Researcher: The target is a DHHA1 domain-containing protein from a Cryomorphaceae bacterium: MGYCLSEKLEVLPEYHTAIMSLSIEELDKFNFKKGDTEGFVNYALSINDVVFTAFFIQYDERVKISFRSLKDFRANLLSVKHFNGGGHINAAGGMYEGTLEEAIAKLKKVLPEFKEELIANC

The starting minibinder is: SPLELVDKYIEEYPTASKKEMLEILDEFKGYLSEENYQKVKNLIKNGPDSGIFVLMILLIIKHFIKVDNQ

Backbone model:
């Protein structure tokens, strides 16, 4: 039956957040192109009550992350503070040296810090 | 089950066109609210033709099936 891809989208309702991820194998399988990230993360914002999305892409020893958000949730603040990144309020990028699993776990660990701001922007 | 069917489509990605994706979406119409059906339809129509968007659409369909049938 092949690799289970159905777990590549995870919704955290308490934090109004959708998480998406691709491994190196999945990048190759789906012929991922550099420009695909922007459309991909915005699709998850169509989910009810989601105000923040994060798309994690595994490269060799490094994970690249794209953040998008609605209204006034400052995705760039989260990215600057925790993911060595930058960008704009609703569209930011980040980086994590490690695995997809580690990077996602870090986001889940820091999300409580932003919970009030996430709720305010529902 | 609709979840098993969507998982099959996920495994068969990445060759679907927008026309094929709209046909696939219609197979799940009975399991989706009208609001969520229209959201996915608009994503397909407005999205790129490239391969990875098919995976994302299928994952969103799966999520909406779960939400709309809880």
């Amino acid at each position: 039956m092949g690799y289970c891809l159905s777990e590549k989208l995870e919704v955290l309702p308490e934090y109004h957040t959708a998480i998406m991820s691709l491994s190196i194998e999945e990048l190759d399988k789906f012929n991922f192109k550099k420009g695909d990230t922007e459309g991909f993360v915005n699709y998850a914002l169509s989910i009810n009550d989601v105000v923040f999305t994060a798309f994690f892409i595994q490269y060799d020893e490094r994970v690249k992350i794209s953040f998008r958000s609605l209204k006034d949730f400052r995705a760039n603040l989260l990215s600057v503070k925790h993911f060595n990144g930058g960008g704009h309020i609703n569209a930011a990028g980040g980086m994590y040296e490690g695995t997809l699993e580690e990077a996602i776990a870090k986001l889940k660990k820091v999300l409580p810090e932003f919970k009030e701001e996430l709720i305010a922007n529902c | 089950s609709p979840l098993e069917l969507v998982d099959k489509y996920i495994e068969e990605y990445p060759t679907a066109s927008k026309k094929e994706m709209l046909e696939i979406l219609d197979e799940f119409k009975g399991y989706l609210s009208e609001e969520n059906y229209q959201k996915v339809k608009n994503l397909i129509k407005n999205g790129p033709d490239s391969g990875i968007f098919v995976l994302m659409i299928l994952l969103i369909i799966k999520h909406f099936i779960k939400v709309d049938n809880q």

Modeller: Every structure and binding effect here is a computational prediction rather than a measurement.

Researcher: What happens with binder Glu11 to Asp in helix 1 and Ile52 to Lys in a loop?

Modeller: The pair is predicted to be harmless, and the starting design remains the parent. Asp11 forms a salt bridge with target Lys29. Lys52 gives up isoleucine's packing against target Leu22, Phe30 and Phe40, but pairs with Asp36 and hydrogen-bonds to the Asn31 backbone. Polar gains may offset hydrophobic losses.

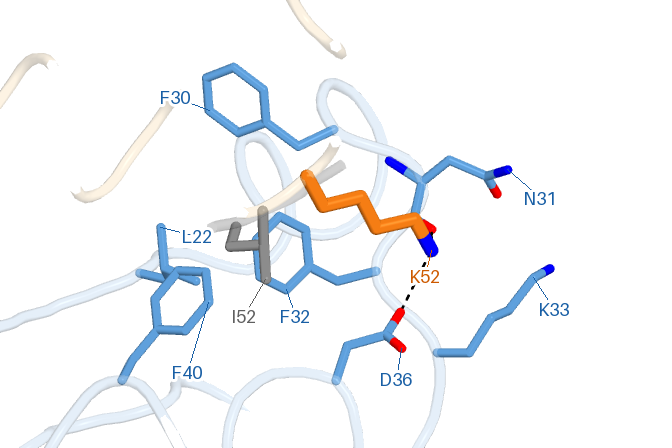
Ile52 to Lys near target Asn31, Phe32 and Asp36, with the old side chain gray, the new one orange and target residues blue. Dashes in these pictures mark polar contacts in a single prediction; the text goes by what most predictions agree on, which may be fewer bonds.

Researcher: And Leu59 to Phe with His63 to Met, in helix 4?

Modeller: They are expected to reduce affinity. Leu59 rests against target Ser6, Lys8 and Leu9, and His63 against Val11 and Ile47. The variant cannot be placed reliably, so crowding by the larger phenylalanine is only a guess.

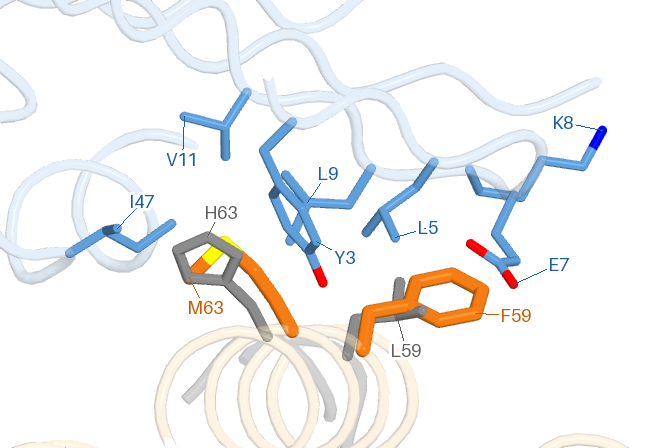
Leu59 to Phe and His63 to Met near target Lys8, Leu9, Val11 and Ile47.

Researcher: What about Tyr13 to Glu in a loop, with Glu35 to Arg and Lys39 to Met in helix 3?

Modeller: Predicted binding holds level. Position 13 loses target Phe30, and Met39 loses lysine's hydrogen bonds to target Ser46 and Asn48. Arg35 bonds to Asn48 instead, perhaps compensating alongside a new salt bridge from binder Lys66 to target Glu7.

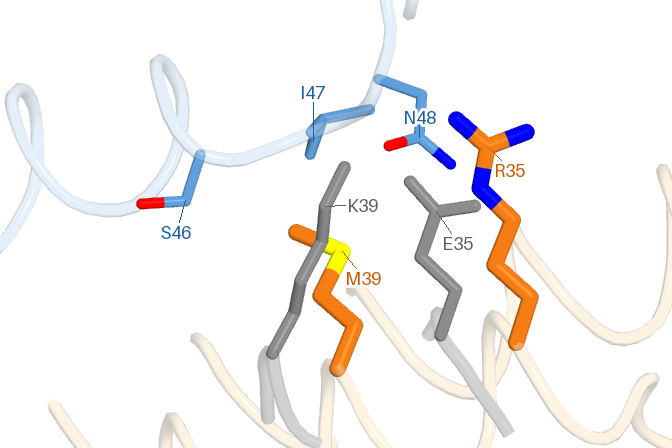
Lys39 to Met and Glu35 to Arg beside target Ser46, Ile47 and Asn48.

Researcher: Glu11 to Ser, with Ile57 to Met in helix 4?

Modeller: Affinity is expected to stay about the same. Glu11 only grazes the target, so serine has little to lose. Met57 reaches target Tyr43, without evident benefit.

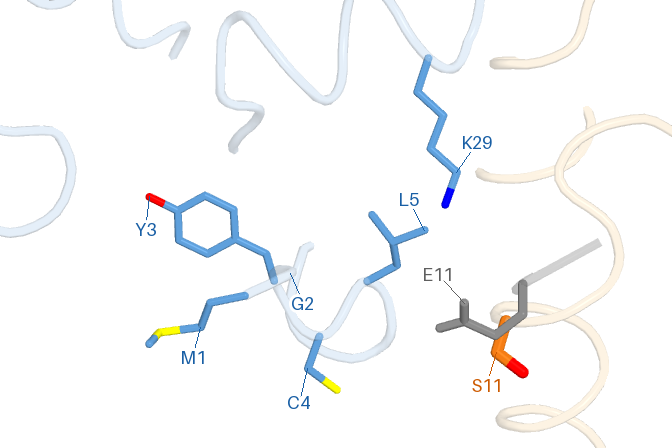
Glu11 to Ser near target Leu5 and Lys29.

Researcher: Ile10 to Val in helix 1, with Phe64 to Leu in helix 4?

Modeller: The modelled interface is no better or worse. Val10 keeps target Leu5 and trades Ser6 for Tyr3 and Phe30, while the smaller Leu64 loses target Ile47. These shifts may cancel.

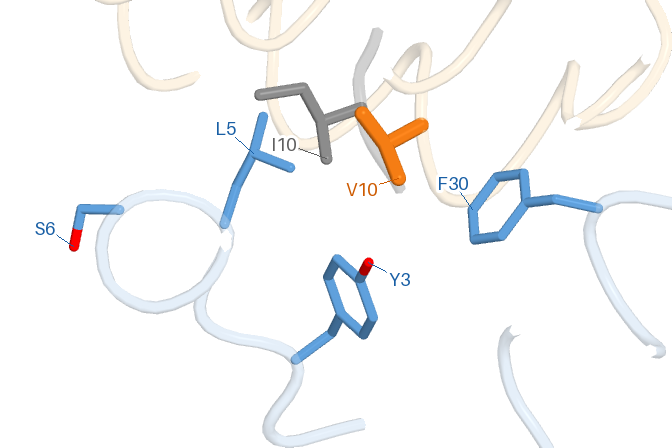
Ile10 to Val among target Tyr3, Leu5, Ser6 and Phe30.

Researcher: How about Phe53 to Pro in the loop before helix 4, and Leu55 to Lys within that helix?

Modeller: That is a predicted loss. In the parent, Phe53 lies against target Tyr43, and Leu55 against target Leu5 and Phe30. No dependable arrangement emerges for the variant, though a charge may be unwelcome on that hydrophobic patch.

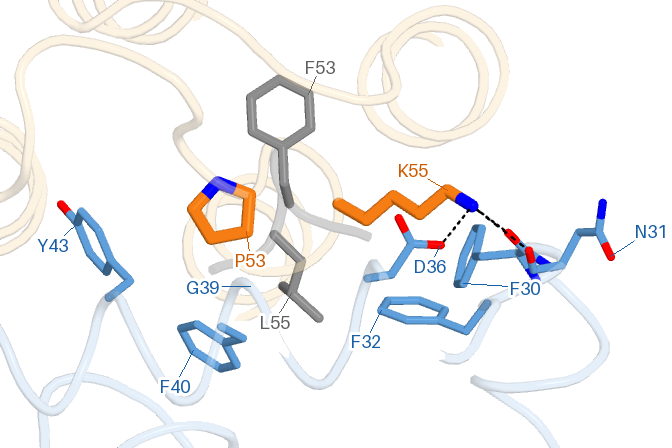
Leu55 to Lys and Phe53 to Pro near target Phe30, Phe32 and Tyr43.

Researcher: Tyr13 to Arg and Ile52 to Ala, plus Lys62 to Ile in helix 4?

Modeller: Together they are predicted to be harmless. Arg13 leaves target Phe30, and the small Ala52 retains only target Phe32 and Asp36. Helix 4 may make up the difference, as Ile62, Leu55 and Leu59 settle against target Ser6, Phe40 and Leu5, respectively.

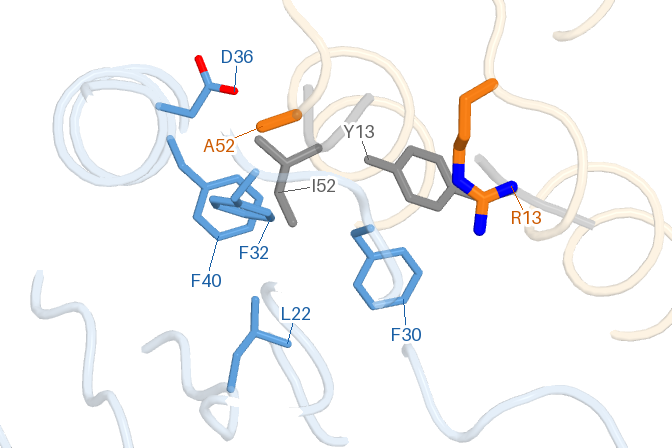
Ile52 to Ala and Tyr13 to Arg near target Phe30, Phe32 and Asp36.

Researcher: Ile10 to Tyr with Glu11 to Leu?

Modeller: Little change in affinity is expected, so the starting design is still the parent. Tyr10 meets target Leu5 and Phe30 and hydrogen-bonds to Glu26, while Leu11 touches target Met1. The contacts do not explain why no gain follows.

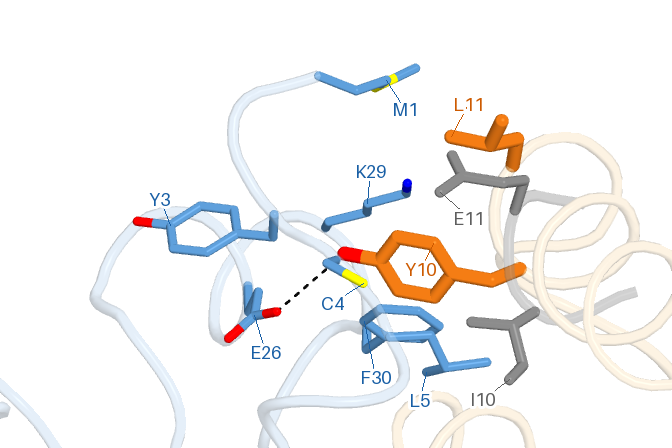
Ile10 to Tyr and Glu11 to Leu near target Met1, Leu5, Glu26 and Phe30.

Researcher: What do the loop substitutions Ser50 to Lys and Phe53 to Pro do?

Modeller: They are predicted to improve binding, and this variant becomes the parent. Position 50 loses its hydrogen bond to target Asp36, and position 53 moves from target Tyr43 to Phe32 and Asp36. Binder Met56 and Leu59 pick up target Phe32 and Phe40, respectively, as Ile52 releases them. Rigid proline may help seat helix 4, although neither substitution is isolated. Its presence here suggests that Lys55 contributed to the earlier loss.

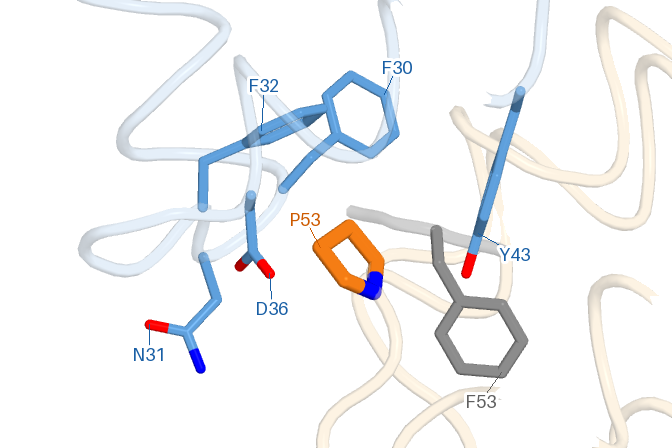
Phe53 to Pro near target Phe32, Asp36 and Tyr43.

Researcher: And Asp7 to Glu in helix 1, Leu43 to Asn in helix 3 and Met56 to Phe in helix 4?

Modeller: The modelled interface improves greatly, and all three carry forward. Met56 lies across target Phe32, Asp36, Gly39, Phe40 and Tyr43. Phe56 keeps both phenylalanines and reaches target Lys8, Leu9, Met20, Leu22 and Phe55, suggesting that its ring fills a hydrophobic pocket. Asn43 preserves leucine's packing against target Tyr43, adding a backbone hydrogen bond with it and a hydrogen bond to Ser46. Position 7 makes no lasting contact either way, so the other two are likelier contributors.

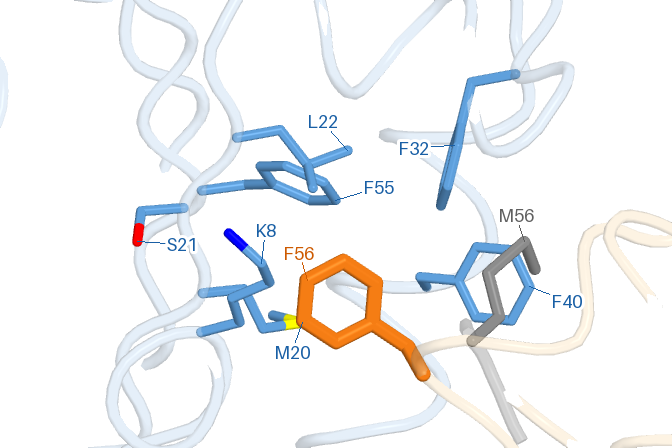
Met56 to Phe among target Met20, Leu22, Phe32, Phe40 and Phe55.

Researcher: Pro14 to Arg in a loop, with Lys39 to Leu and Phe56 to Leu?

Modeller: This is predicted to be very harmful, and the variant has no trustworthy bound structure. Pro14's contact with target Phe30 is at risk, leucine cannot reproduce Lys39's side-chain hydrogen bonding near target Ser46 and Asn48, and Leu56 may underfill the pocket.

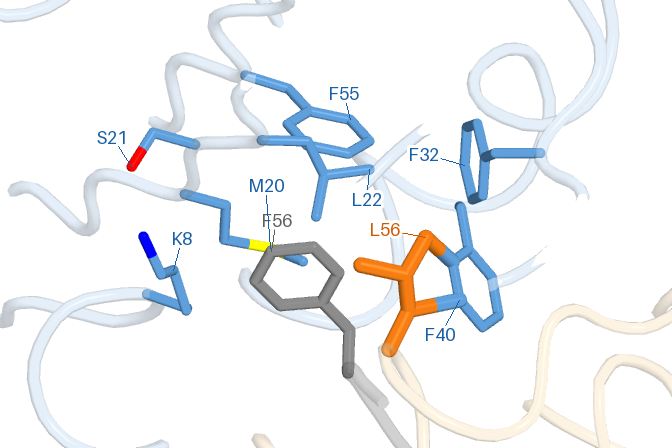
Phe56 to Leu among target Met20, Leu22, Phe32 and Phe40.

Researcher: Ile10 to Met, with Pro48 to Lys in the loop after helix 3?

Modeller: A large loss is predicted. Lys48 gains a salt bridge to target Asp36, but Met10 only brushes target Phe30, where isoleucine sits firmly, and binder Phe56 loses target Leu9. Flexible methionine may brace the interface less well than a branched side chain.

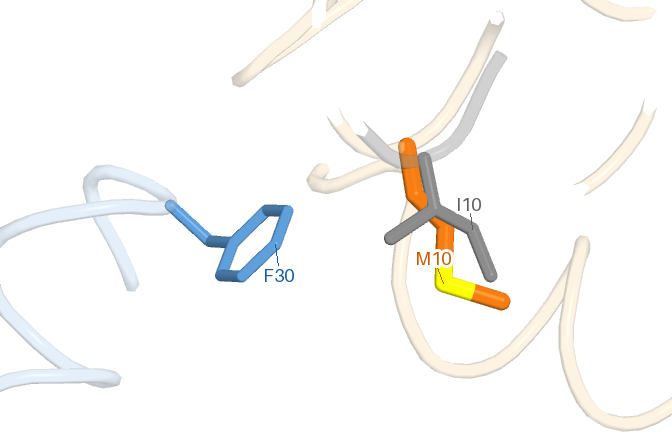
Ile10 to Met beside target Phe30.

Researcher: Pro48 to Ala with Phe64 to Trp?

Modeller: The modelled interface deteriorates sharply. Ala48, like proline, just skims target Tyr43. Trp64 keeps target Ile47 and adds Asn48, but binder Lys39 and Asn43 lose their backbone hydrogen bonds with target Ser46 and Tyr43. The bulkier ring may displace helix 3.

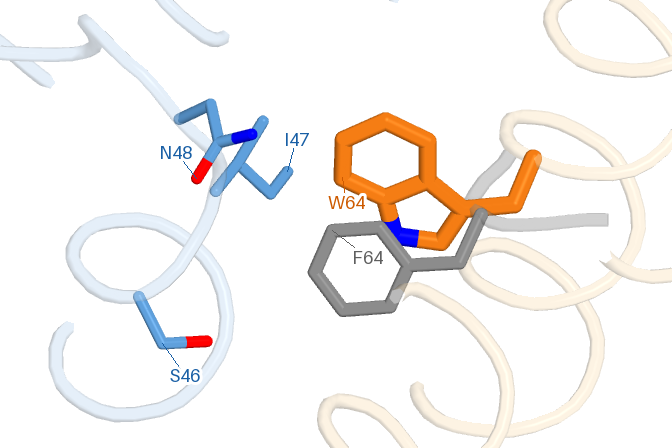
Phe64 to Trp beside target Ser46, Ile47 and Asn48.

Researcher: Pro48 to Lys, with Lys66 to Gln in helix 4?

Modeller: This pair is expected to enhance affinity, giving a new parent. Lys48 again replaces proline's glancing touch on target Tyr43 with a salt bridge to Asp36, while position 66 has no stable contact before or after. The charge pairing plausibly explains the gain, which casts suspicion on Met10 in the earlier Lys48 variant.

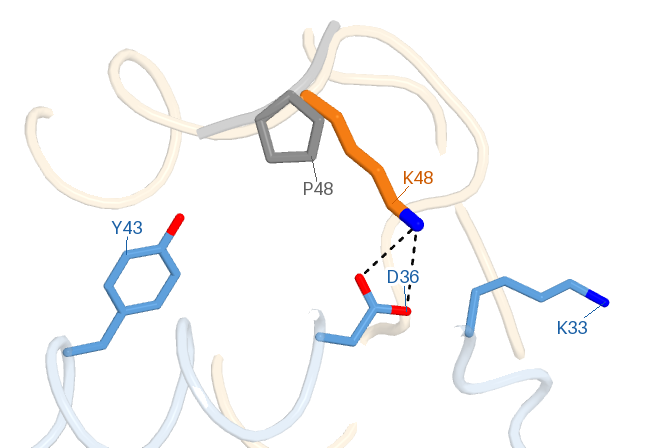
Pro48 to Lys near target Lys33, Asp36 and Tyr43.

Researcher: What about Asn43 to Leu, Lys48 to Pro and Pro53 to Phe?

Modeller: Restoring these starting residues is predicted to impair binding severely. Leu43 loses the hydrogen bonds with target Tyr43 and Ser46, and Pro48 loses the salt bridge. Phe53 keeps target Phe40 but exchanges Phe32 and Asp36 for Tyr43. New hydrogen bonds elsewhere apparently cannot compensate.

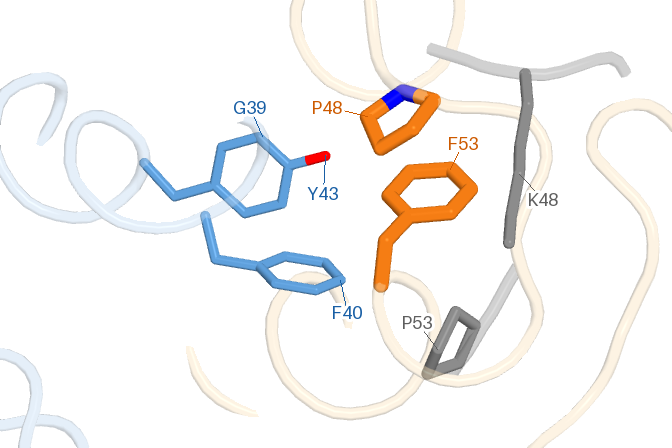
Pro53 to Phe and Lys48 to Pro near target Gly39, Phe40 and Tyr43, with the old binder laid onto the new pose.

Researcher: And Lys48 to Phe with Pro53 to Val and Phe56 to Leu?

Modeller: They are expected to reduce affinity greatly, so the parent stays. In the parent, Lys48 pairs with target Asp36, Pro53 sits against target Phe32, Asp36 and Phe40, and Phe56 occupies the pocket. The variant's placement is too uncertain to assign new contacts or single out a cause. Still, phenylalanine cannot form the salt bridge, and both Leu56 variants fare badly, suggesting that the pocket prefers the larger ring.

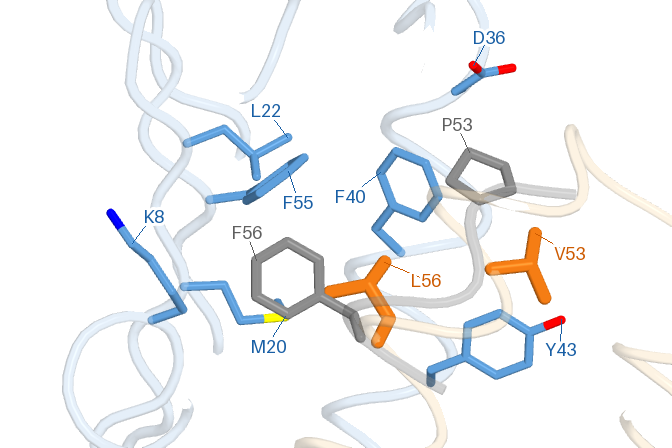
Phe56 to Leu and Pro53 to Val near target Met20, Leu22, Asp36 and Phe40.

Researcher: Which design comes out best overall?

Modeller: The one carrying Asp7 to Glu, Leu43 to Asn, Pro48 to Lys, Ser50 to Lys, Phe53 to Pro, Met56 to Phe and Lys66 to Gln. It shows a large predicted gain over the start, with a confidently modelled interface.

Its sequence is: SPLELVEKYIEEYPTASKKEMLEILDEFKGYLSEENYQKVKNNIKNGKDKGIPVLFILLIIKHFIQVDNQ

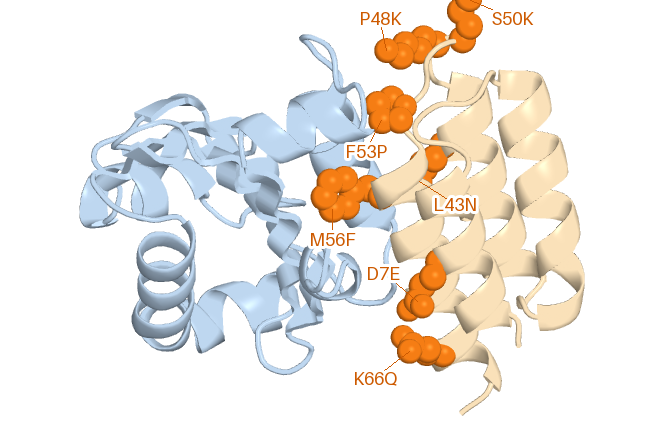
The final complex, with the target pale blue, the binder pale orange and side chains that differ from the start as orange spheres.

Researcher: What does this target want from a binder?

Modeller: The predictions favor a hydrophobic core with polar anchors, though each residue's role is inferred from grouped substitutions. Centrally, they favor aromatic Phe56 in the pocket around target Met20, Leu22, Phe32 and Phe40, with compact Pro53 alongside. Branched Ile10 and Leu59 cover target Leu5, Leu9 and Phe30, while the rings of His63 and Phe64 meet target Val11 and Ile47. At the edges, they favor hydrogen bonds from Lys39 and Asn43 around target Tyr43 and Ser46, and a positive charge at 48 facing target Asp36.

Binder positions 11, 13 and 52 appear tolerant, at least in the starting design. The predictions disfavor combinations that shrink Phe56 to leucine, enlarge the side chain at 59 or 64, put methionine at 10 or lysine at 55, or remove the polar anchors at 43 and 48.